The target is the ribosomal silencing factor RsfS from Spirochaetota.

Target sequence: MEKTVSLRDAAVQLGKLVQDHKGVDVVVLDVTGRNSWADYFVIATVTSGAHSRGLQKNIYEQLKALDLEIHPARRKLPDGDEWTLIDLGPVIVHLMTPMARGFYDLEKLWFGAPNLLAE

Starting nanobody, numbered sequentially along the chain: QVQLQESGGGSVQAGGSLKLSCAASGRSISTFAIGWFRQAPGQDREFVATITSGDHTYYADSVKGRFTISRDNAKNTGYLQMNSLKPEDTAVYYCAANEYGFPIPPGVYDYWGQGTQVTVSS

Co-folded model of the target and the binder:
């Protein structure tokens, strides 16, 4: 197995994948050293349940290429149209409706974390 | 490996107060986030409140200003102080916890209590 993709690069590529599939206001936050569970958060706004499920499918199809996998303890993801969490171990993906994203404002919890997709 | 046990439920008249407790055993939950959810008969489970491991709090609009979530890590216990109760608050209240320490979707929480009934009359 060729290991040409760093974890940081994998997180950025996931963010770009989500942008390419019409995820809105996509951020990739570098939270390395700011918590004990993850190094990168990919956060995006989705427009519908169907949009969210389509994004999830595209993400799942790319995991092997990115040297990522769904965390074994988290493979049972219940159906929820408002907010989907995909736990990829060191990378966590949040797909949220505008209402859920505005309410929870997860980015504020990680104030000061660099956004790797900025500009 | 974590068990959650709610207590403090019961019947109260409108305008009254109750304080729910969520006692955890098995492991310390000091780095967990704690959530409260409720379900009335024939309705979907509804978010009530969450407190992060860093003590940041979130409240549903329907309870904001009336309910206060808190935690006591030394006792391994979360709390929900419910003031100015209304008949609409009648439900089974569930405590939940997650190891991430931040808010997550309800269906992803790994640890749930069995629920405690809260009934608010007239």
């Amino acid at each position: 197995m060729e290991k040409t993709v760093s974890l940081r690069d994998a997180a950025v590529q996931l963010g770009k994948l989500v942008q390419d599939h019409k995820g809105v206001d996509v951020v990739v936050l570098d939270v390395t050293g700011r918590n004990s569970w993850a190094d990168y958060f990919v956060i995006a706004t989705v427009t519908s349940g169907a949009h969210s499920r389509g994004l999830q499918k595209n993400i799942y199809e790319q995991l092997k290429a990115l040297d990522l996998e769904i965390h074994p303890a988290r493979r049972k993801l219940p159906d929820g149209d408002e907010w989907t969490l995909i736990d990829l171990g060191p990378v966590i993906v949040h797909l949220m409706t505008p209402m859920a994203r505005g309410f929870y404002d997860l980015e504020k919890l990680w104030f000061g974390a660099p956004n790797l997709l900025a500009e | 490996q974590v068990q959650l046990q709610e207590s403090g439920g019961g019947s109260v008249q409108a305008g009254g107060s109750l304080k729910l407790s969520c006692a955890a055993s098995g492991r310390s939950i000091s780095t967990f986030a704690i959530g409260w959810f409720r379900q009335a008969p024939g309705q979907d489970r509804e978010f009530v409140a969450t407190i992060t491991s860093g003590d940041h709090t979130y409240y549903a609009d329907s309870v904001k200003g009336r309910f206060t979530i808190s935690r006591d890590n030394a006792k391994n216990t979360g709390y929900l102080q419910m003031n100015s109760l209304k008949p609409e608050d009648t439900a089974v209240y569930y405590c939940a916890a997650n190891e991430y320490g931040f808010p997550i979707p309800p269906g992803v929480y790994d640890y749930w209590g069995q629920g405690t009934q809260v009934t608010v009359s007239s």

All structures here are modeled, and the effects on binding are estimates that no experiment has tested.

Round 1 mutates G to L at position 107, in the binder's CDR3 loop. Predicted binding is much weaker than for the starting design, which remains the reference, meaning the best design so far. The glycine has no consistent contact with the target, and the leucine variant cannot be placed on RsfS with confidence. A bulky hydrophobic group may disturb the loop here, but the contacts do not explain the loss.

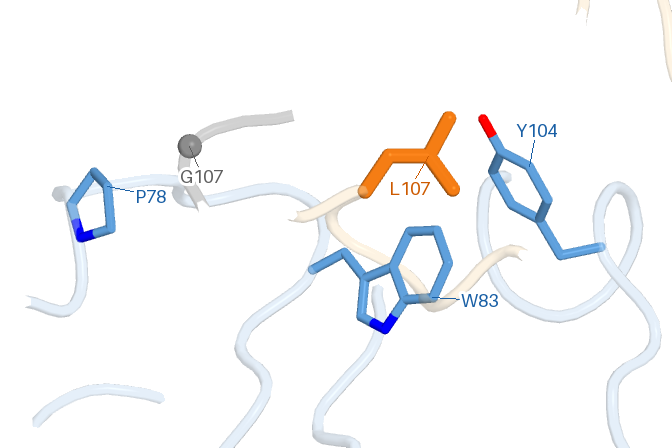
G to L at binder position 107, overlaid on the earlier pose, with the old side chain gray, the new one orange and target P78, W83 and Y104 blue. Here and below, any dashes link polar atoms that lie close in one sampled model; the text goes by what most predictions agree on, which may be fewer bonds.

Round 2 combines two CDR3 mutations, Y to N at position 100 and P to L at position 105. The pair is predicted to be severely damaging. In the reference, Y100 lies against target W37, R74, D87 and I92 and hydrogen bonds to R74 and D87, while P105 rests on target W83 and L85. The variant has no reliable pose. Asparagine probably lacks the reach and surface to replace tyrosine, although this round cannot separate the two mutations.

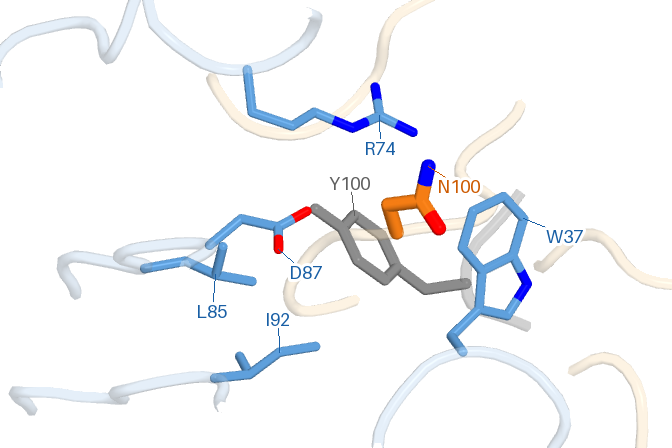
Y to N at position 100, overlaid on the earlier pose, with target W37, R74, D87 and I92.

Round 3 changes I to V at position 104 of CDR3. This is predicted to be advantageous, and the variant becomes the reference. Valine keeps isoleucine's branched, hydrophobic character and its contact with target L85, but is one carbon smaller. Two contacts appear nearby: binder P103 meets target L109, and binder V108 meets target L85. The smaller side chain may let its neighbors settle closer to the target.

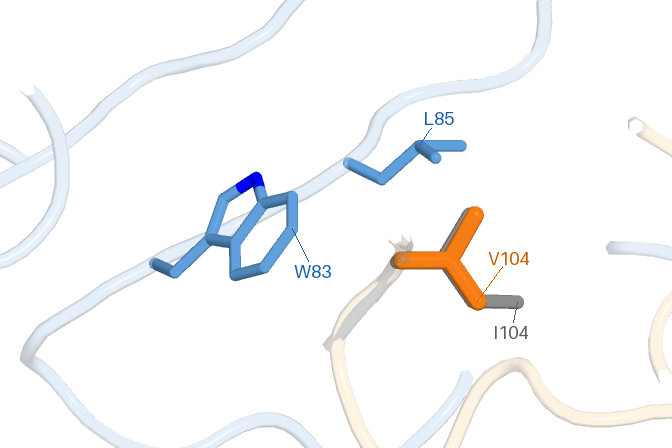
I to V at position 104, beside target W83 and L85.

In round 4, P becomes R at position 105, giving a much poorer predicted binder. The proline sits against target W83 and L85, whereas the arginine variant finds no convincing placement. Proline offers a compact nonpolar ring and restricts the backbone. A long, flexible, charged side chain gives up both properties, and either could matter here.

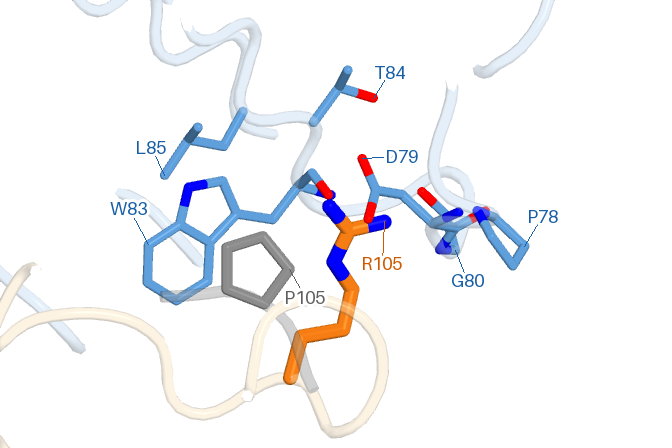
P to R at position 105, overlaid on the earlier pose, with target D79, W83 and L85.

Round 5 pairs V to P at position 104 with V to A at position 108, both in CDR3. Predicted binding is far weaker. Both valines touch target L85 in the reference, and without them the modeled complex is uncertain. Proline could bend the backbone unfavorably, and alanine offers less hydrophobic surface, but neither can be blamed individually.

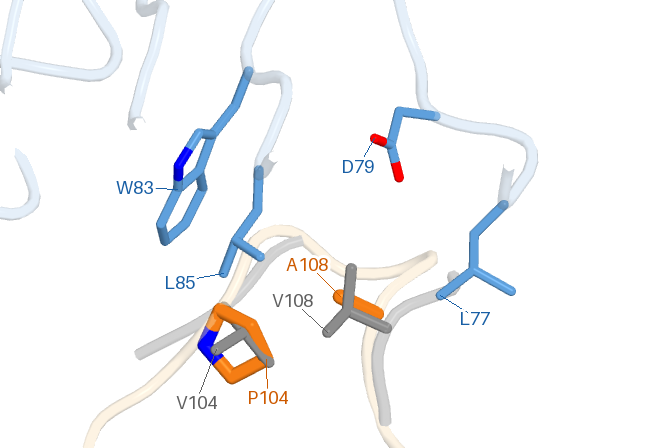
V to P at position 104 and V to A at position 108, overlaid on the earlier pose, with target L77, D79, W83 and L85.

Round 6 tries P to L at position 103 of CDR3, and the mutation is predicted to be highly damaging. The proline nestles among target W83, Y104, L106 and L109. Leucine keeps the first three but loses L109. Farther away, binder Y58 in CDR2 loses its packing against target F103 and Y104, and binder V108 leaves target L85. The larger side chain seems to displace other parts of the binder, so matching a hydrophobic site in chemistry may not be enough when the shape differs.

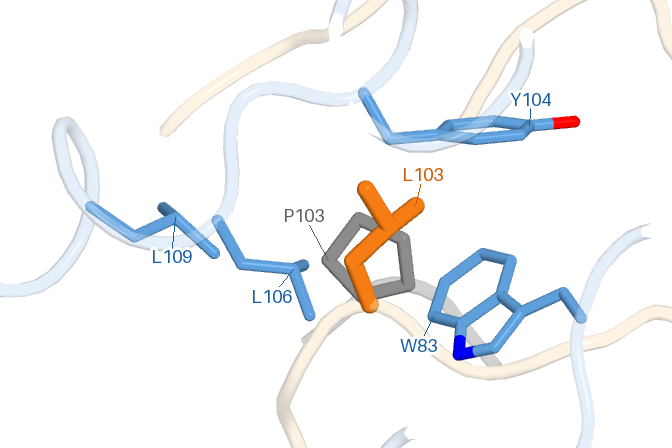
P to L at position 103, among target W83, Y104, L106 and L109.

Round 7 mutates P to K at position 105. The result is a far poorer predicted binder, with no dependable pose to show what replaces the proline's contacts with target W83 and L85. Target D79 is close by and might seem to invite a positive charge, yet lysine fares as badly as arginine. A nearby opposite charge evidently does not guarantee a useful salt bridge.

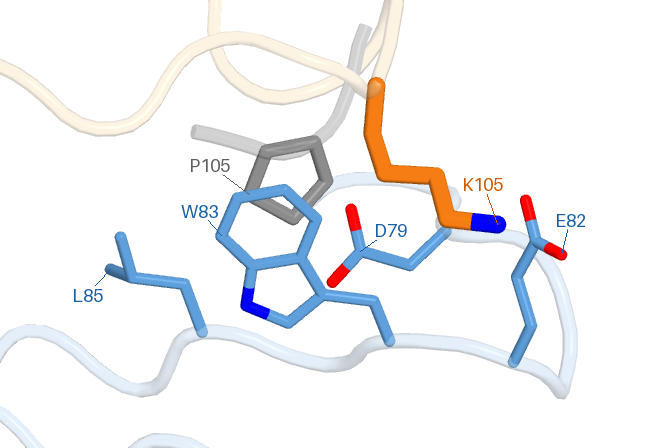
P to K at position 105, overlaid on the earlier pose, with target D79, E82, W83 and L85.

Round 8 changes P to V at position 103 and P to I at position 105. Together they make predicted binding much weaker. The two prolines cover target W83, L85, Y104, L106 and L109 between them, and the variant cannot be positioned reliably. Both replacements are nonpolar, which suggests that ring shape or backbone restraint is what goes missing, though each mutation's share is unknown.

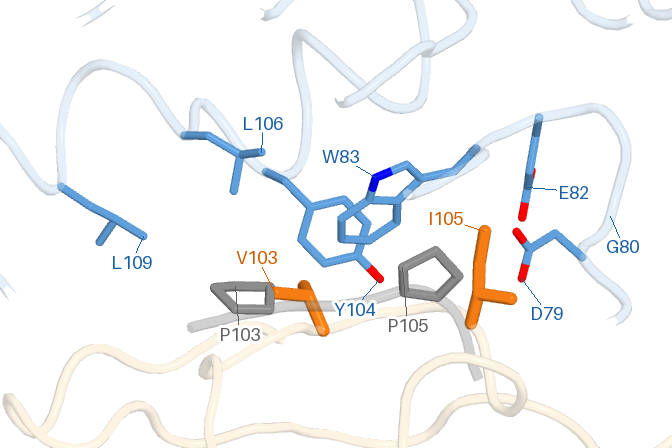
P to V at position 103 and P to I at position 105, overlaid on the earlier pose, with target D79, W83, Y104, L106 and L109.

Round 9 introduces Y to I at position 59 in CDR2 and V to S at position 108 in CDR3. Predicted binding is stronger, and both mutations enter the reference. Position 59 only grazes target F103, before and after. At position 108, valine's packing against target L85 gives way to a light touch of serine on D79 and L85. A small polar group may suit the neighborhood of an aspartate, but these faint contacts neither explain the gain nor show which mutation supplies it.

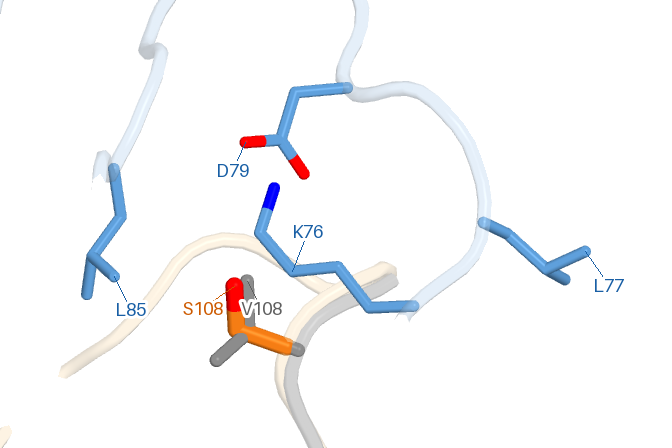
V to S at position 108, near target K76, L77, D79 and L85.

Round 10 changes Y to W at position 100, which yields a poorer predicted binder. Tryptophan still lies against target W37 and D87, adds L85 and makes a backbone hydrogen bond to W37. Binder P103 also recovers a contact with target W83 that the current reference lacks. However, tyrosine's packing against target R74 and its hydrogen bonds to R74 and D87 disappear. Those polar interactions appear to be worth more than a larger aromatic surface.

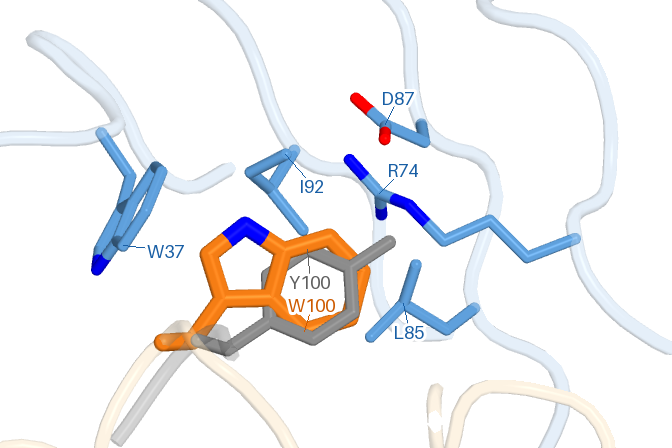
Y to W at position 100, with target W37, R74, L85, D87 and I92.

Round 11 tests P to L at position 105 on its own. It is predicted to be strongly damaging. Where proline rests on target W83 and L85, leucine leaves the model without a trustworthy arrangement. Since leucine is uncharged, charge alone cannot account for the losses at this position. This mutation could also be enough to explain round 2, leaving the effect of asparagine at position 100 unresolved.

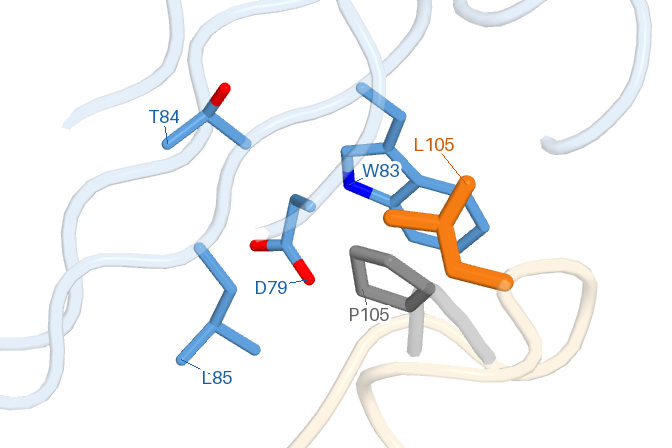
P to L at position 105, overlaid on the earlier pose, with target D79, W83, T84 and L85.

Round 12 combines P to Q at position 103 with G to E at position 107. Predicted binding is far weaker. In the reference, P103 contacts target Y104, L106 and L109, and G107 just brushes target K76, L77 and D79. The variant's own placement is uncertain. Glutamine would bring a polar amide into a hydrophobic site, and glutamate could repel target D79, but the pairing hides which matters more.

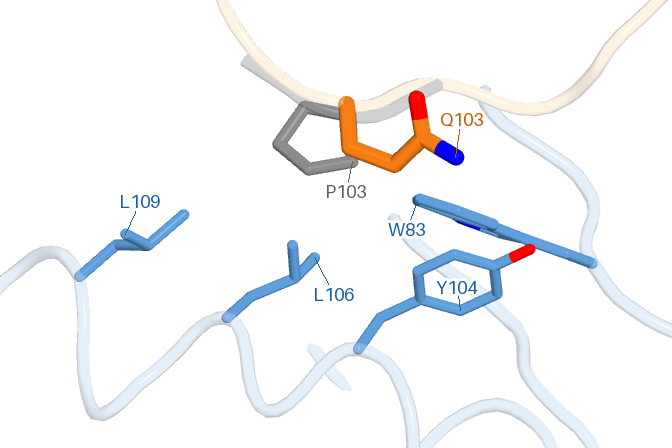
P to Q at position 103, among target W83, Y104, L106 and L109.

In round 13, P becomes Y at position 103, and the variant is a much poorer predicted binder. No credible pose emerges to replace the proline's fit against target Y104, L106 and L109. An aromatic ring might look suitable for such neighbors, but, as with leucine, the site or the loop probably cannot accommodate a larger and more mobile residue.

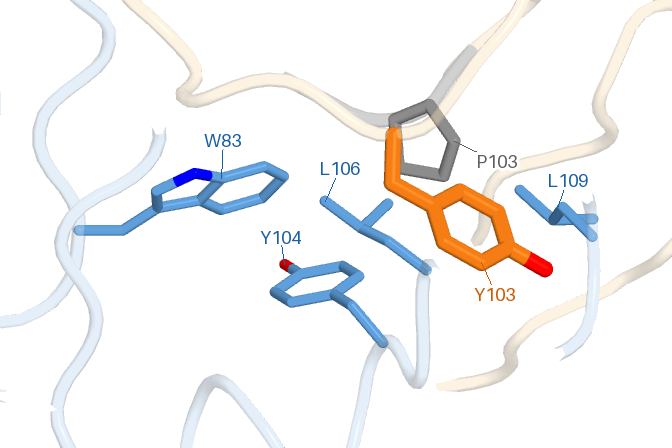
P to Y at position 103, among target W83, Y104, L106 and L109.

Round 14 mutates G to Q at position 107. The variant is a better predicted binder and takes over as the reference. Glycine only skims target K76, L77 and D79, whereas glutamine packs against L77 and D79. Binder Y100 also regains its earlier contact with target I92. An unbranched side chain with a neutral polar tip plausibly suits this mix of nonpolar and charged neighbors. Size alone is therefore unlikely to explain leucine's result in round 1, although that test preceded the mutations at positions 59, 104 and 108.

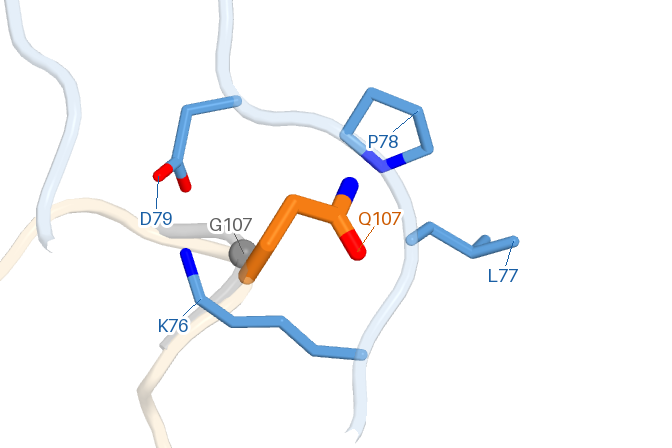
G to Q at position 107, beside target K76, L77, P78 and D79.

Round 15 changes Y to V at position 100, a mutation predicted to be very damaging. Of tyrosine's partners on the target, W37, R74, D87 and I92, valine reaches only W37, and the hydrogen bonds to R74 and D87 are gone. Binder P103 also loses target L106, and binder Q107 loses target L77. The penalty exceeds that of tryptophan, suggesting that both the ring and the hydroxyl of tyrosine contribute.

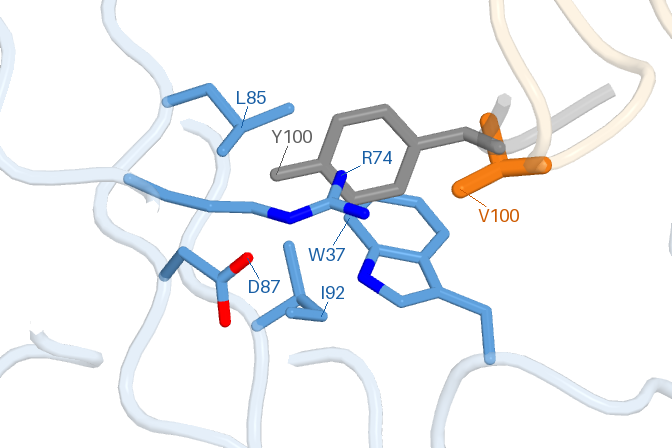
Y to V at position 100, with target W37, R74, L85, D87 and I92.

Round 16 repeats P to L at position 103, now on the updated reference. Predicted binding is again much weaker. Leucine keeps target L106 and L109 but trades Y104 for W83. Binder F102 gains a contact with target N35, and binder Q107 hydrogen bonds to the backbone of target W83. Meanwhile, binder Y58 and P105 lose their packing against target F103 and D79, respectively. Y58 suffers in both leucine trials, which hints at a shift of the interface that the new contacts cannot offset.

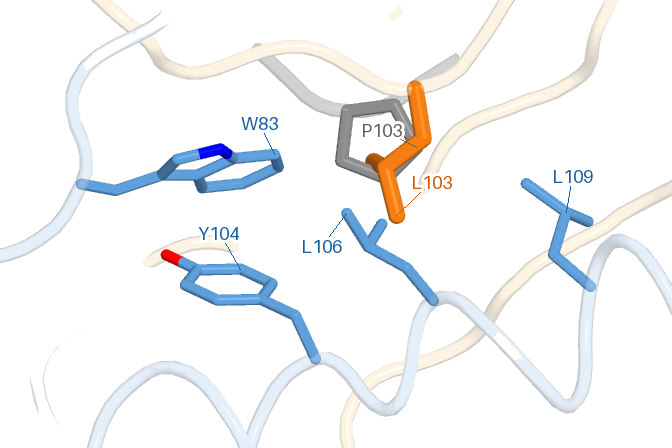
P to L at position 103, with target W83, Y104, L106 and L109.

The best design is the reference from round 14, which carries Y to I at position 59, I to V at position 104, G to Q at position 107 and V to S at position 108. Its predicted binding is far stronger than that of the starting nanobody, and its interface is modeled with confidence.

Final sequence: QVQLQESGGGSVQAGGSLKLSCAASGRSISTFAIGWFRQAPGQDREFVATITSGDHTYIADSVKGRFTISRDNAKNTGYLQMNSLKPEDTAVYYCAANEYGFPVPPQSYDYWGQGTQVTVSS

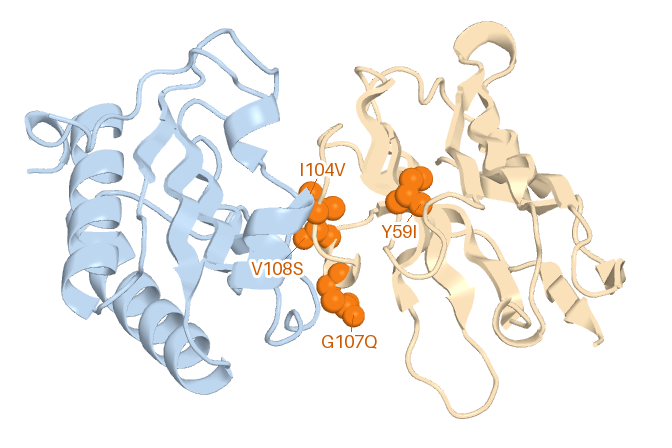
The whole final complex, with the target pale blue, the binder pale orange and the side chains that differ from the start as orange spheres.

Against RsfS, the predictions favor a binder whose CDR3 lays compact nonpolar residues across a largely hydrophobic surface. Proline is preferred at position 103, against target Y104, L106 and L109, and at position 105, against target D79, W83 and L85. Between them, valine suits target L85 better than isoleucine does. Position 100 favors tyrosine, which packs against target W37 and I92 while hydrogen bonding to R74 and D87. Beside target L77 and D79, neutral, polar glutamine is favored at position 107. Binder I59 and S108 are supported only as a pair.

Several unmutated binder residues complete the modeled interface, so their alternatives remain unexplored. F47 and Y58 meet target F103, with Y58 also packing against target Y104 and hydrogen bonding to its backbone. H56 rests on target L109, E99 on target W37, and F102 on target F41 and W110, while D110 forms a salt bridge with target R74.

The predictions argue against replacing either proline with a bulkier or charged residue, giving up the hydrogen bonds of binder Y100, or placing leucine at position 107, at least in the starting loop.